A nanobody against a BTB domain-containing protein

The target was a BTB domain-containing protein from Mycena kentingensis.

Target sequence, possibly a single domain of the protein: MSDAPPTKRRREDENAEEPITGSSDYWFDDGNIILQAESTQFRVAKSMLTKHSSVFRDMFTVPTPAGEPIVEGCHVVFLPGDTAKDWTHLLSVMYSRYLK

Starting nanobody, numbered sequentially along the chain: QVQLVESGGGSVQAGGSLRLSCAASGQTSSINLMGWFRQAPGKEREGVAALFTSDGSTYYADSVKGRFTVSLDNAKNTVYLQMNSLKPEDTALYYCAAATGRFYLVGYVGSYDYWGQGTQVTVSA

Computed backbone of the complex, before any changes:
């Protein structure tokens, strides 16, 4: 289920389409990784992701290569095919387990 | 299954330009991200540029920003790396890579499922 942004199939500076925004609910100042689904970014803890996913655990066990996108000092993991709403829900489950 | 074939490498003097091509074939509709990597002797493979096929968003290593441009020709399933203002430190074996997974760090080799054979770029002082 891809985002269907019609004018999207362009280059960077020329796409000029939808702005990237941070999630109001999942933007933690002490987060050390950013997830991006559609045009929404979430700033969260790597440890929360690795606790629930071996894919993230493997990804984060190696030094992040130079040249990765950086937002507020955090590298960005892209989640194409996932919606911001699905990830907001997933994060709510992950974090509610630890915040209640 | 995806196959990737690079071309366009060669030798050039510093300040020169080269354009690399990567032709993709097979199940190309499953490709979500195309990347260019390079590996110099004695160094680890590093990400250079990447392009998302869905919206054309591009990302560049800091060392190449403003000099290199990645682009995609959907009709030919071919991604290009235009390399301008080349420097001796750009000398490396350049690889094209394609990713079909769900989670990406664009410069992480583990994000990419398919790789080309590499094409050599040599930049003399």
């Amino acid at each position: 289920m891809s985002d269907a942004p019609p004018t999207k199939r362009r280059r960077e500076d020329e796409n000029a389409e939808e702005p990237i925004t941070g999630s109001s609910d999942y933007w933690f100042d002490d987060g050390n990784i950013i997830l991006q689904a559609e045009s929404t970014q979430f700033r969260v803890a790597k440890s929360m992701l690795t606790k629930h996913s071996s894919v993230f655990r493997d990804m984060f066990t190696v030094p992040t290569p130079a040249g990765e996108p950086i937002v507020e000092g955090c590298h960005v993991v892209f989640l194409p095919g996932d919606t911001a709403k699905d990830w907001t829900h997933l994060l709510s489950v992950m974090y509610s387990r630890y915040l209640k | 299954q995806v196959q990737l074939v690079e071309s366009g490498g060669g030798s050039v003097q510093a300040g020169g330009s080269l354009r690399l091509s990567c032709a993709a074939s097979g199940q190309t509709s499953s490709i979500n991200l195309m990347g260019w990597f390079r590996q110099a002797p004695g160094k680890e493979r590093e990400g250079v540029a990447a392009l998302f096929t869905s919206d054309g968003s591009t990302y560049y290593a800091d060392s190449v920003k403003g000099r290199f441009t990645v682009s995609l020709d959907n009709a030919k399933n071919t991604v290009y790396l235009q390399m301008n203002s080349l420097k001796p430190e750009d000398t490396a074996l350049y690889y094209c890579a394609a990713a079909t997974g769900r989670f990406y760090l664009v410069g992480y080799v583990g994000s990419y499922d398919y790789w080309g054979q590499g094409t050599q770029v040599t930049v003399s002082a």

All structures were predicted, and the effect of each swap was computed from them rather than measured.

The first variant combined S54W in the nanobody's CDR2 loop with Y104W and Y108M in CDR3. The original residues had no assignable contacts, because the starting design could not be placed reliably on the target. Computed binding went down. Adding two large indole rings produced no defined interface, and the starting design remained the template, the best design so far.

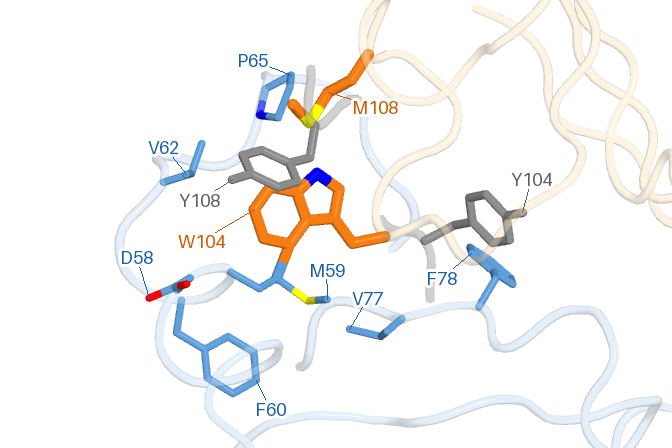
Y104W and Y108M, with old side chains in gray, new ones in orange and target residues, including Met59, Val62 and Phe78, in blue. Here and below, any dashes link polar atoms that lie close in one sampled model; some don't hold up in repeat predictions, and the text doesn't count them.

Next, T53Y in CDR2 and V106W in CDR3 replaced small branched side chains with aromatic ones, while F103I removed a ring from CDR3. The calculation disfavored this redistribution of bulk, and the nanobody's position stayed uncertain.

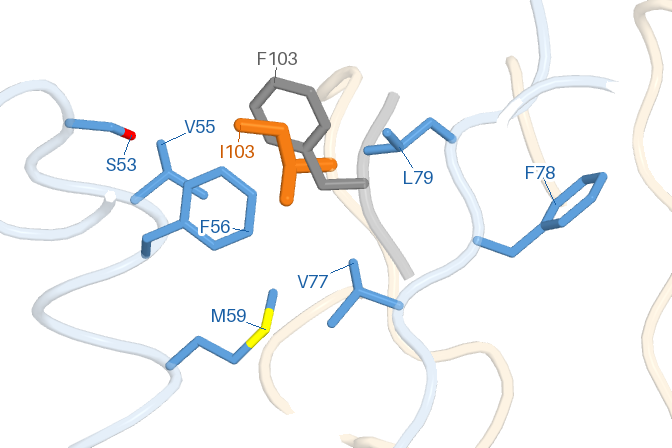
F103I near target residues Val55, Phe56 and Leu79.

R102M and Y108M put flexible, nonpolar methionine in place of a charged arginine and an aromatic tyrosine in CDR3. The variant was predicted to bind worse. It yielded no trustworthy contacts to show whether the charge or the ring was missed.

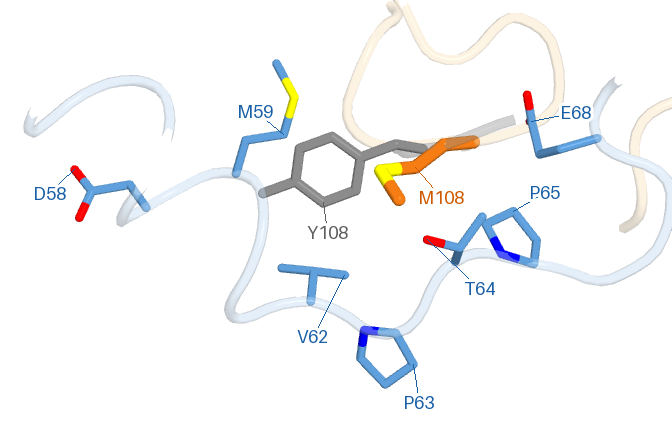
Y108M near target residues Met59, Val62 and Pro65.

D55P and S57Y removed a negative charge from CDR2, restricted its backbone and added a ring, while Y108L made a CDR3 side chain aliphatic. Computed binding fell, with no dependable complex to explain why.

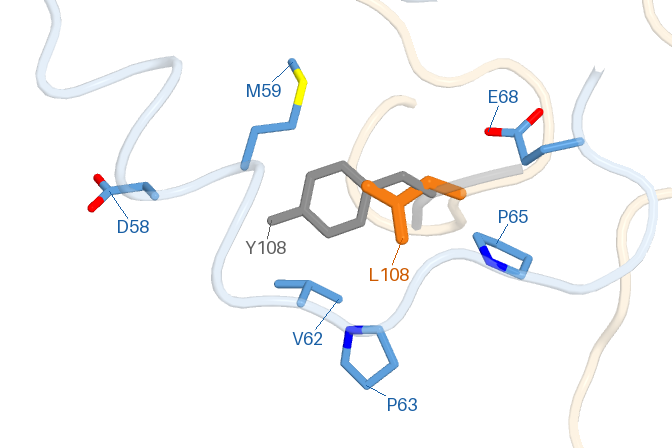
Y108L with the target's Met59, Val62 and Glu68.

Another variant trimmed away two hydroxyl groups, through S54G in CDR2 and S111A in CDR3, and gave a CDR3 glycine a hydrophobic side chain through G107L. It was disfavored by the calculation, and no partner for the new leucine could be established.

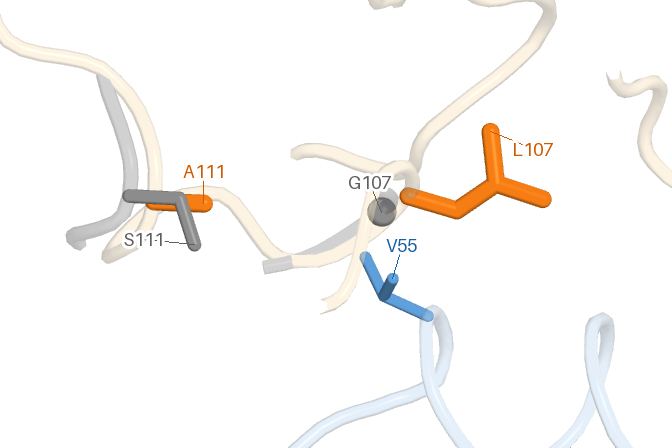
G107L and S111A near target Val55, with the old binder laid onto the new pose.

S54Y and D55P set an aromatic ring beside a proline in CDR2, and Y108W enlarged a ring in CDR3. The prediction was for worse binding. Despite the extra aromatic surface, the way the proteins met remained unresolved.

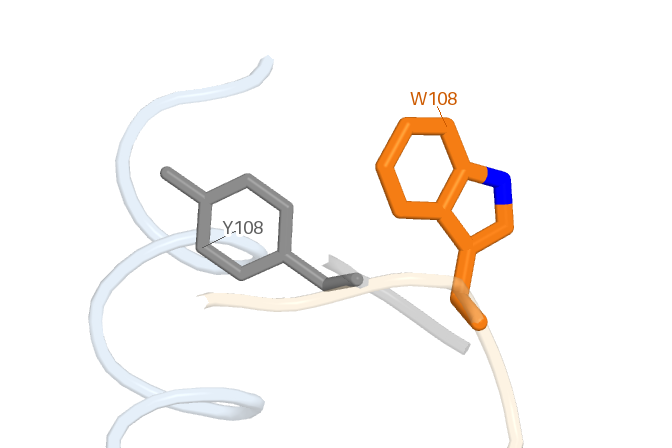
Y108W, with the old binder overlaid on the new pose and no target residue close enough to draw.

Within CDR3, F103I and L105G reduced hydrophobic bulk, and G107A added a methyl group. Computed binding declined. Less nonpolar surface to bury was one possible cause, though the modelled complex was too uncertain to confirm it.

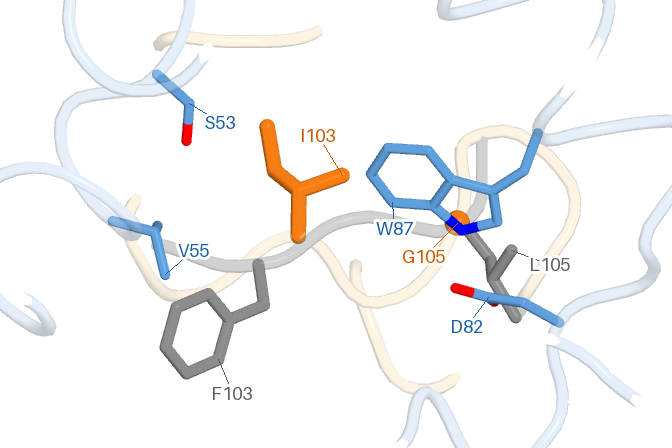
F103I and L105G near target Val55, Asp82 and Trp87, with the old binder superimposed on the new pose.

A99G removed a methyl group at the base of CDR3, and G107F replaced a flexible glycine farther along the loop with phenylalanine. The calculation disfavored the pair. Neither new residue could be located against the target with confidence.

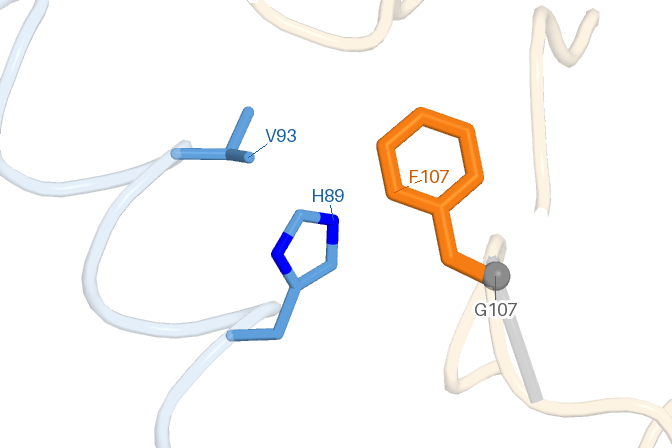
G107F near target His89 and Val93, with the old binder laid onto the new pose.

S57L in CDR2 and Y108F in CDR3 each made a side chain less polar, the latter by deleting only a hydroxyl group. This variant was predicted to bind worse, and it settled into no clear binding mode.

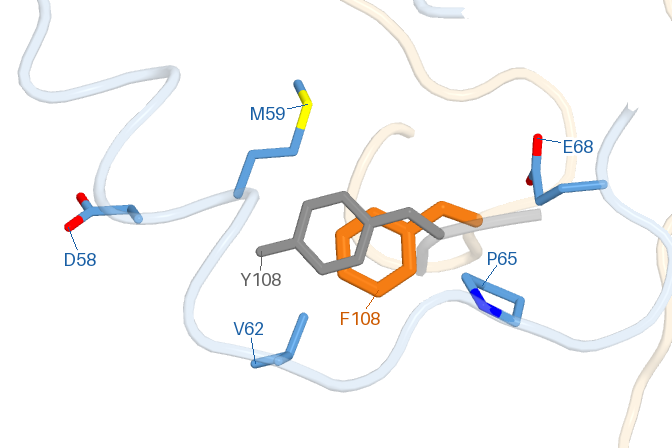
Y108F beside target residues Asp58, Met59 and Val62.

Y108F was then paired with F103Y, in effect moving a hydroxyl from one CDR3 ring to another. Computed binding went down even with this conservative exchange. No reliable contacts were available to account for it.

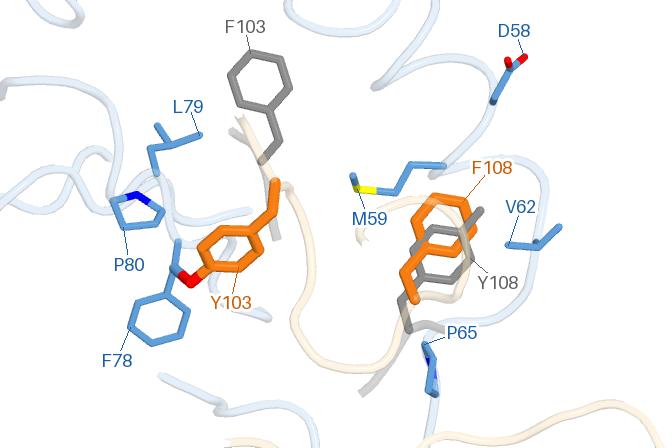
F103Y and Y108F with target residues Met59, Val62, Phe78 and Leu79.

F103T and Y108R replaced the same two rings with a small polar residue and a positively charged one, alongside T58P in CDR2. The combination was disfavored by the calculation. Its placement was doubtful, and the loss of the rings could not be separated from the proline's effect.

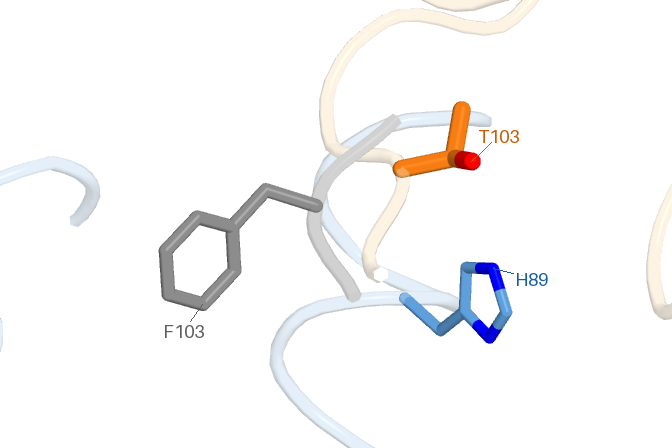
F103T near target His89, with the old binder overlaid on the new pose.

S54Y and D55L changed CDR2 alone, making two small polar neighbors larger and more hydrophobic. Predicted binding was worse, and the new patch found no convincing site on the target.

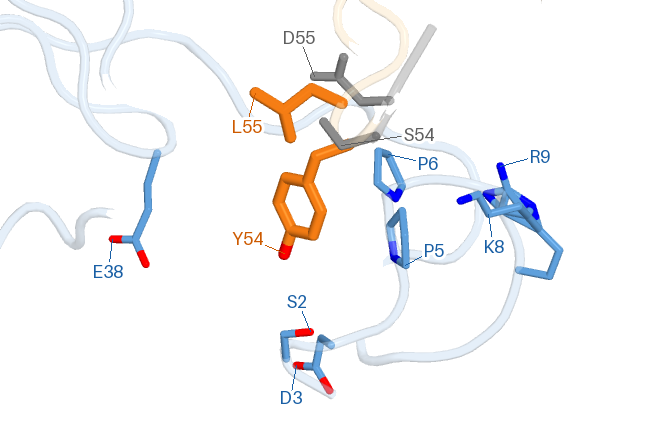
S54Y and D55L near target residues Pro5, Pro6, Lys8 and Arg9.

S54Y was also combined with F103L and Y104P, which removed adjacent rings from CDR3 and, through proline, a backbone hydrogen-bond donor. Computed binding dropped, again without an interpretable interface. The starting design was still the template.

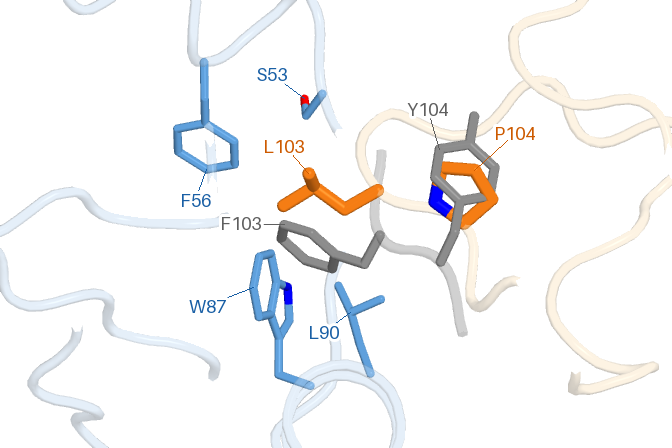
F103L and Y104P near target Phe56, Trp87 and Leu90, with the old binder superimposed on the new pose.

S57K placed a positive charge in CDR2, and G107F placed a ring in CDR3, at two positions with no known contacts. Computed binding went up sharply, and this variant became the template. The nanobody now had a defined position, in which its Phe107 lay against the target's Pro65 and Gly67 and formed a backbone hydrogen bond to target Glu68. Proline and glycine offer compact surfaces on which a flat ring can rest, which may have helped fix CDR3 against this target loop. The nanobody's Lys57 made no consistent contact. Yet G107F had been disfavored when paired with A99G, so the gain could be assigned only to the two swaps together, and the contacts left the lysine's role unexplained.

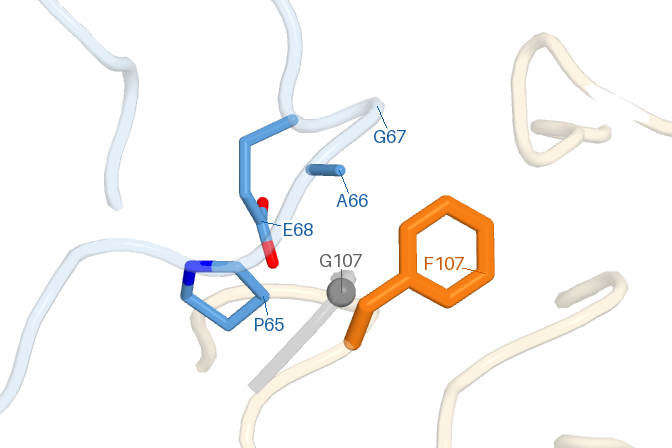
G107F with target residues Pro65, Ala66, Gly67 and Glu68.

On the new template, S54G and Y108G removed two side chains. Ser54 in CDR2 had no persistent partner, whereas Tyr108 in CDR3 rested against the target's Met59, in a helix, and Val62, in a loop. The variant was predicted to bind far worse and was not kept. Gly108 made a backbone hydrogen bond to target Glu68, but the nanobody shifted, the packing against Met59 and Val62 was gone, and its Phe107 lost touch with target Pro65. The likeliest reason was that a hydrogen bond could not replace a ring covering two hydrophobic side chains, although the added glycines may also have loosened their loops.

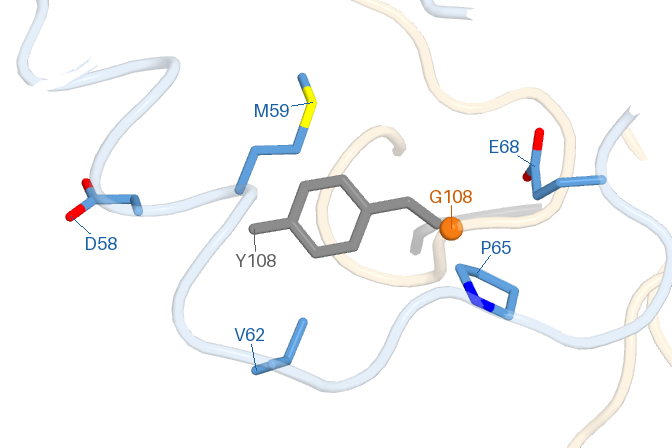
Y108G with target residues Met59, Val62, Pro65 and Glu68.

N32L in CDR1 was combined with S54G and A99G on the same template. Asn32 had touched the target's Pro80, while Ser54 and Ala99 had no regular contacts. The calculation favored this variant, and all three swaps were carried forward. Leu32 still met Pro80, and the two glycines made no lasting contact. Elsewhere, the nanobody's Arg102 gained packing against target Asp82, while its Phe107 lost contact with target Pro65. Leucine plausibly suited the nonpolar proline ring better than asparagine did, but no swap was tested alone. The presence of S54G here suggested that Y108G had caused most of the preceding loss. Likewise, A99G and G107F, disfavored as a pair in the starting design, now coexisted, so their effect appeared to depend on the surrounding sequence.

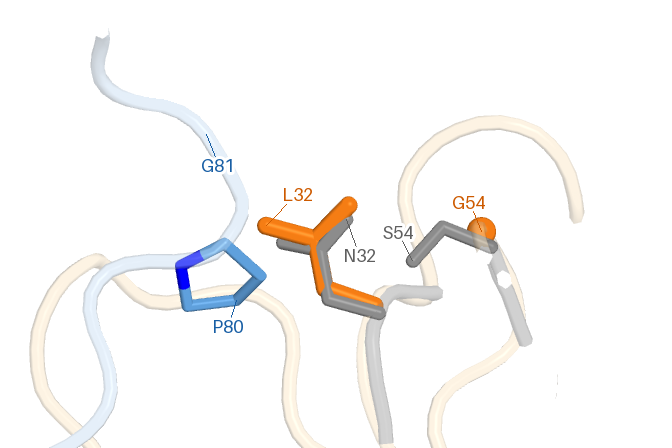
N32L and S54G with target residues Pro80 and Gly81.

This variant was the best overall. It carried N32L, S54G, S57K, A99G and G107F, had a confidently modelled interface, and was predicted to bind far better than the starting design.

Final nanobody: QVQLVESGGGSVQAGGSLRLSCAASGQTSSILLMGWFRQAPGKEREGVAALFTGDGKTYYADSVKGRFTVSLDNAKNTVYLQMNSLKPEDTALYYCAAGTGRFYLVFYVGSYDYWGQGTQVTVSA

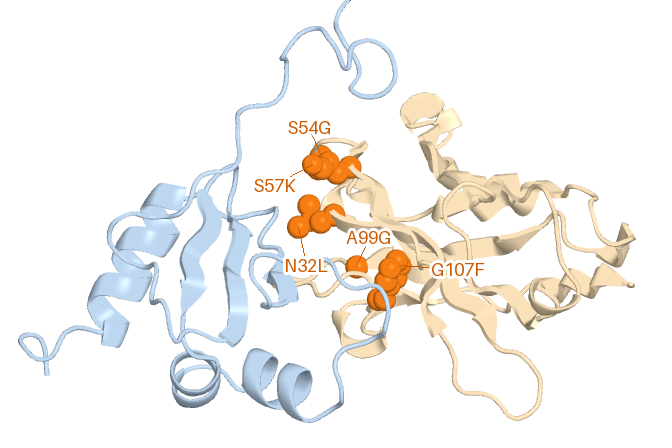
The whole final complex, with the target in pale blue, the binder in pale orange and side chains that differ from the start as orange spheres.

For this target, the predictions favored a largely hydrophobic CDR3 supported by backbone hydrogen bonds. The nanobody's Phe103 sat among the target's Val55, Phe56, Leu79 and Trp87, and its Leu105 against target Met59, Glu68 and Val77. Between them, Tyr104 paired backbone to backbone with the target strand at Phe78 and touched Pro80. The nanobody's Val106 and Phe107 lay against target Phe78 and Gly67, respectively, and each made a backbone hydrogen bond to Glu68. Its Tyr108 covered target Met59, Val62 and Pro65.

Around this core, the nanobody's positively charged Arg102 formed a salt bridge with target Asp82. Its other loops supplied more nonpolar and aromatic surface: Leu32 met target Pro80, Phe52 met target Phe78 and Pro80, and Tyr59 met target Pro69 and Phe78.

The favored pattern was thus aromatic side chains at binder positions 52, 59, 103, 104, 107 and 108, aliphatic ones at 32, 105 and 106, and arginine at 102, with Lys57 retained alongside Phe107. Much of this rested on the final model, since swaps were always made in groups. The clearest thing to avoid was stripping the side chain from position 108. Every variant that altered Phe103 or Tyr108 was disfavored by the calculation, as was every one that added hydrophobic bulk to CDR2, though nearly all of these were judged before a reliable interface existed.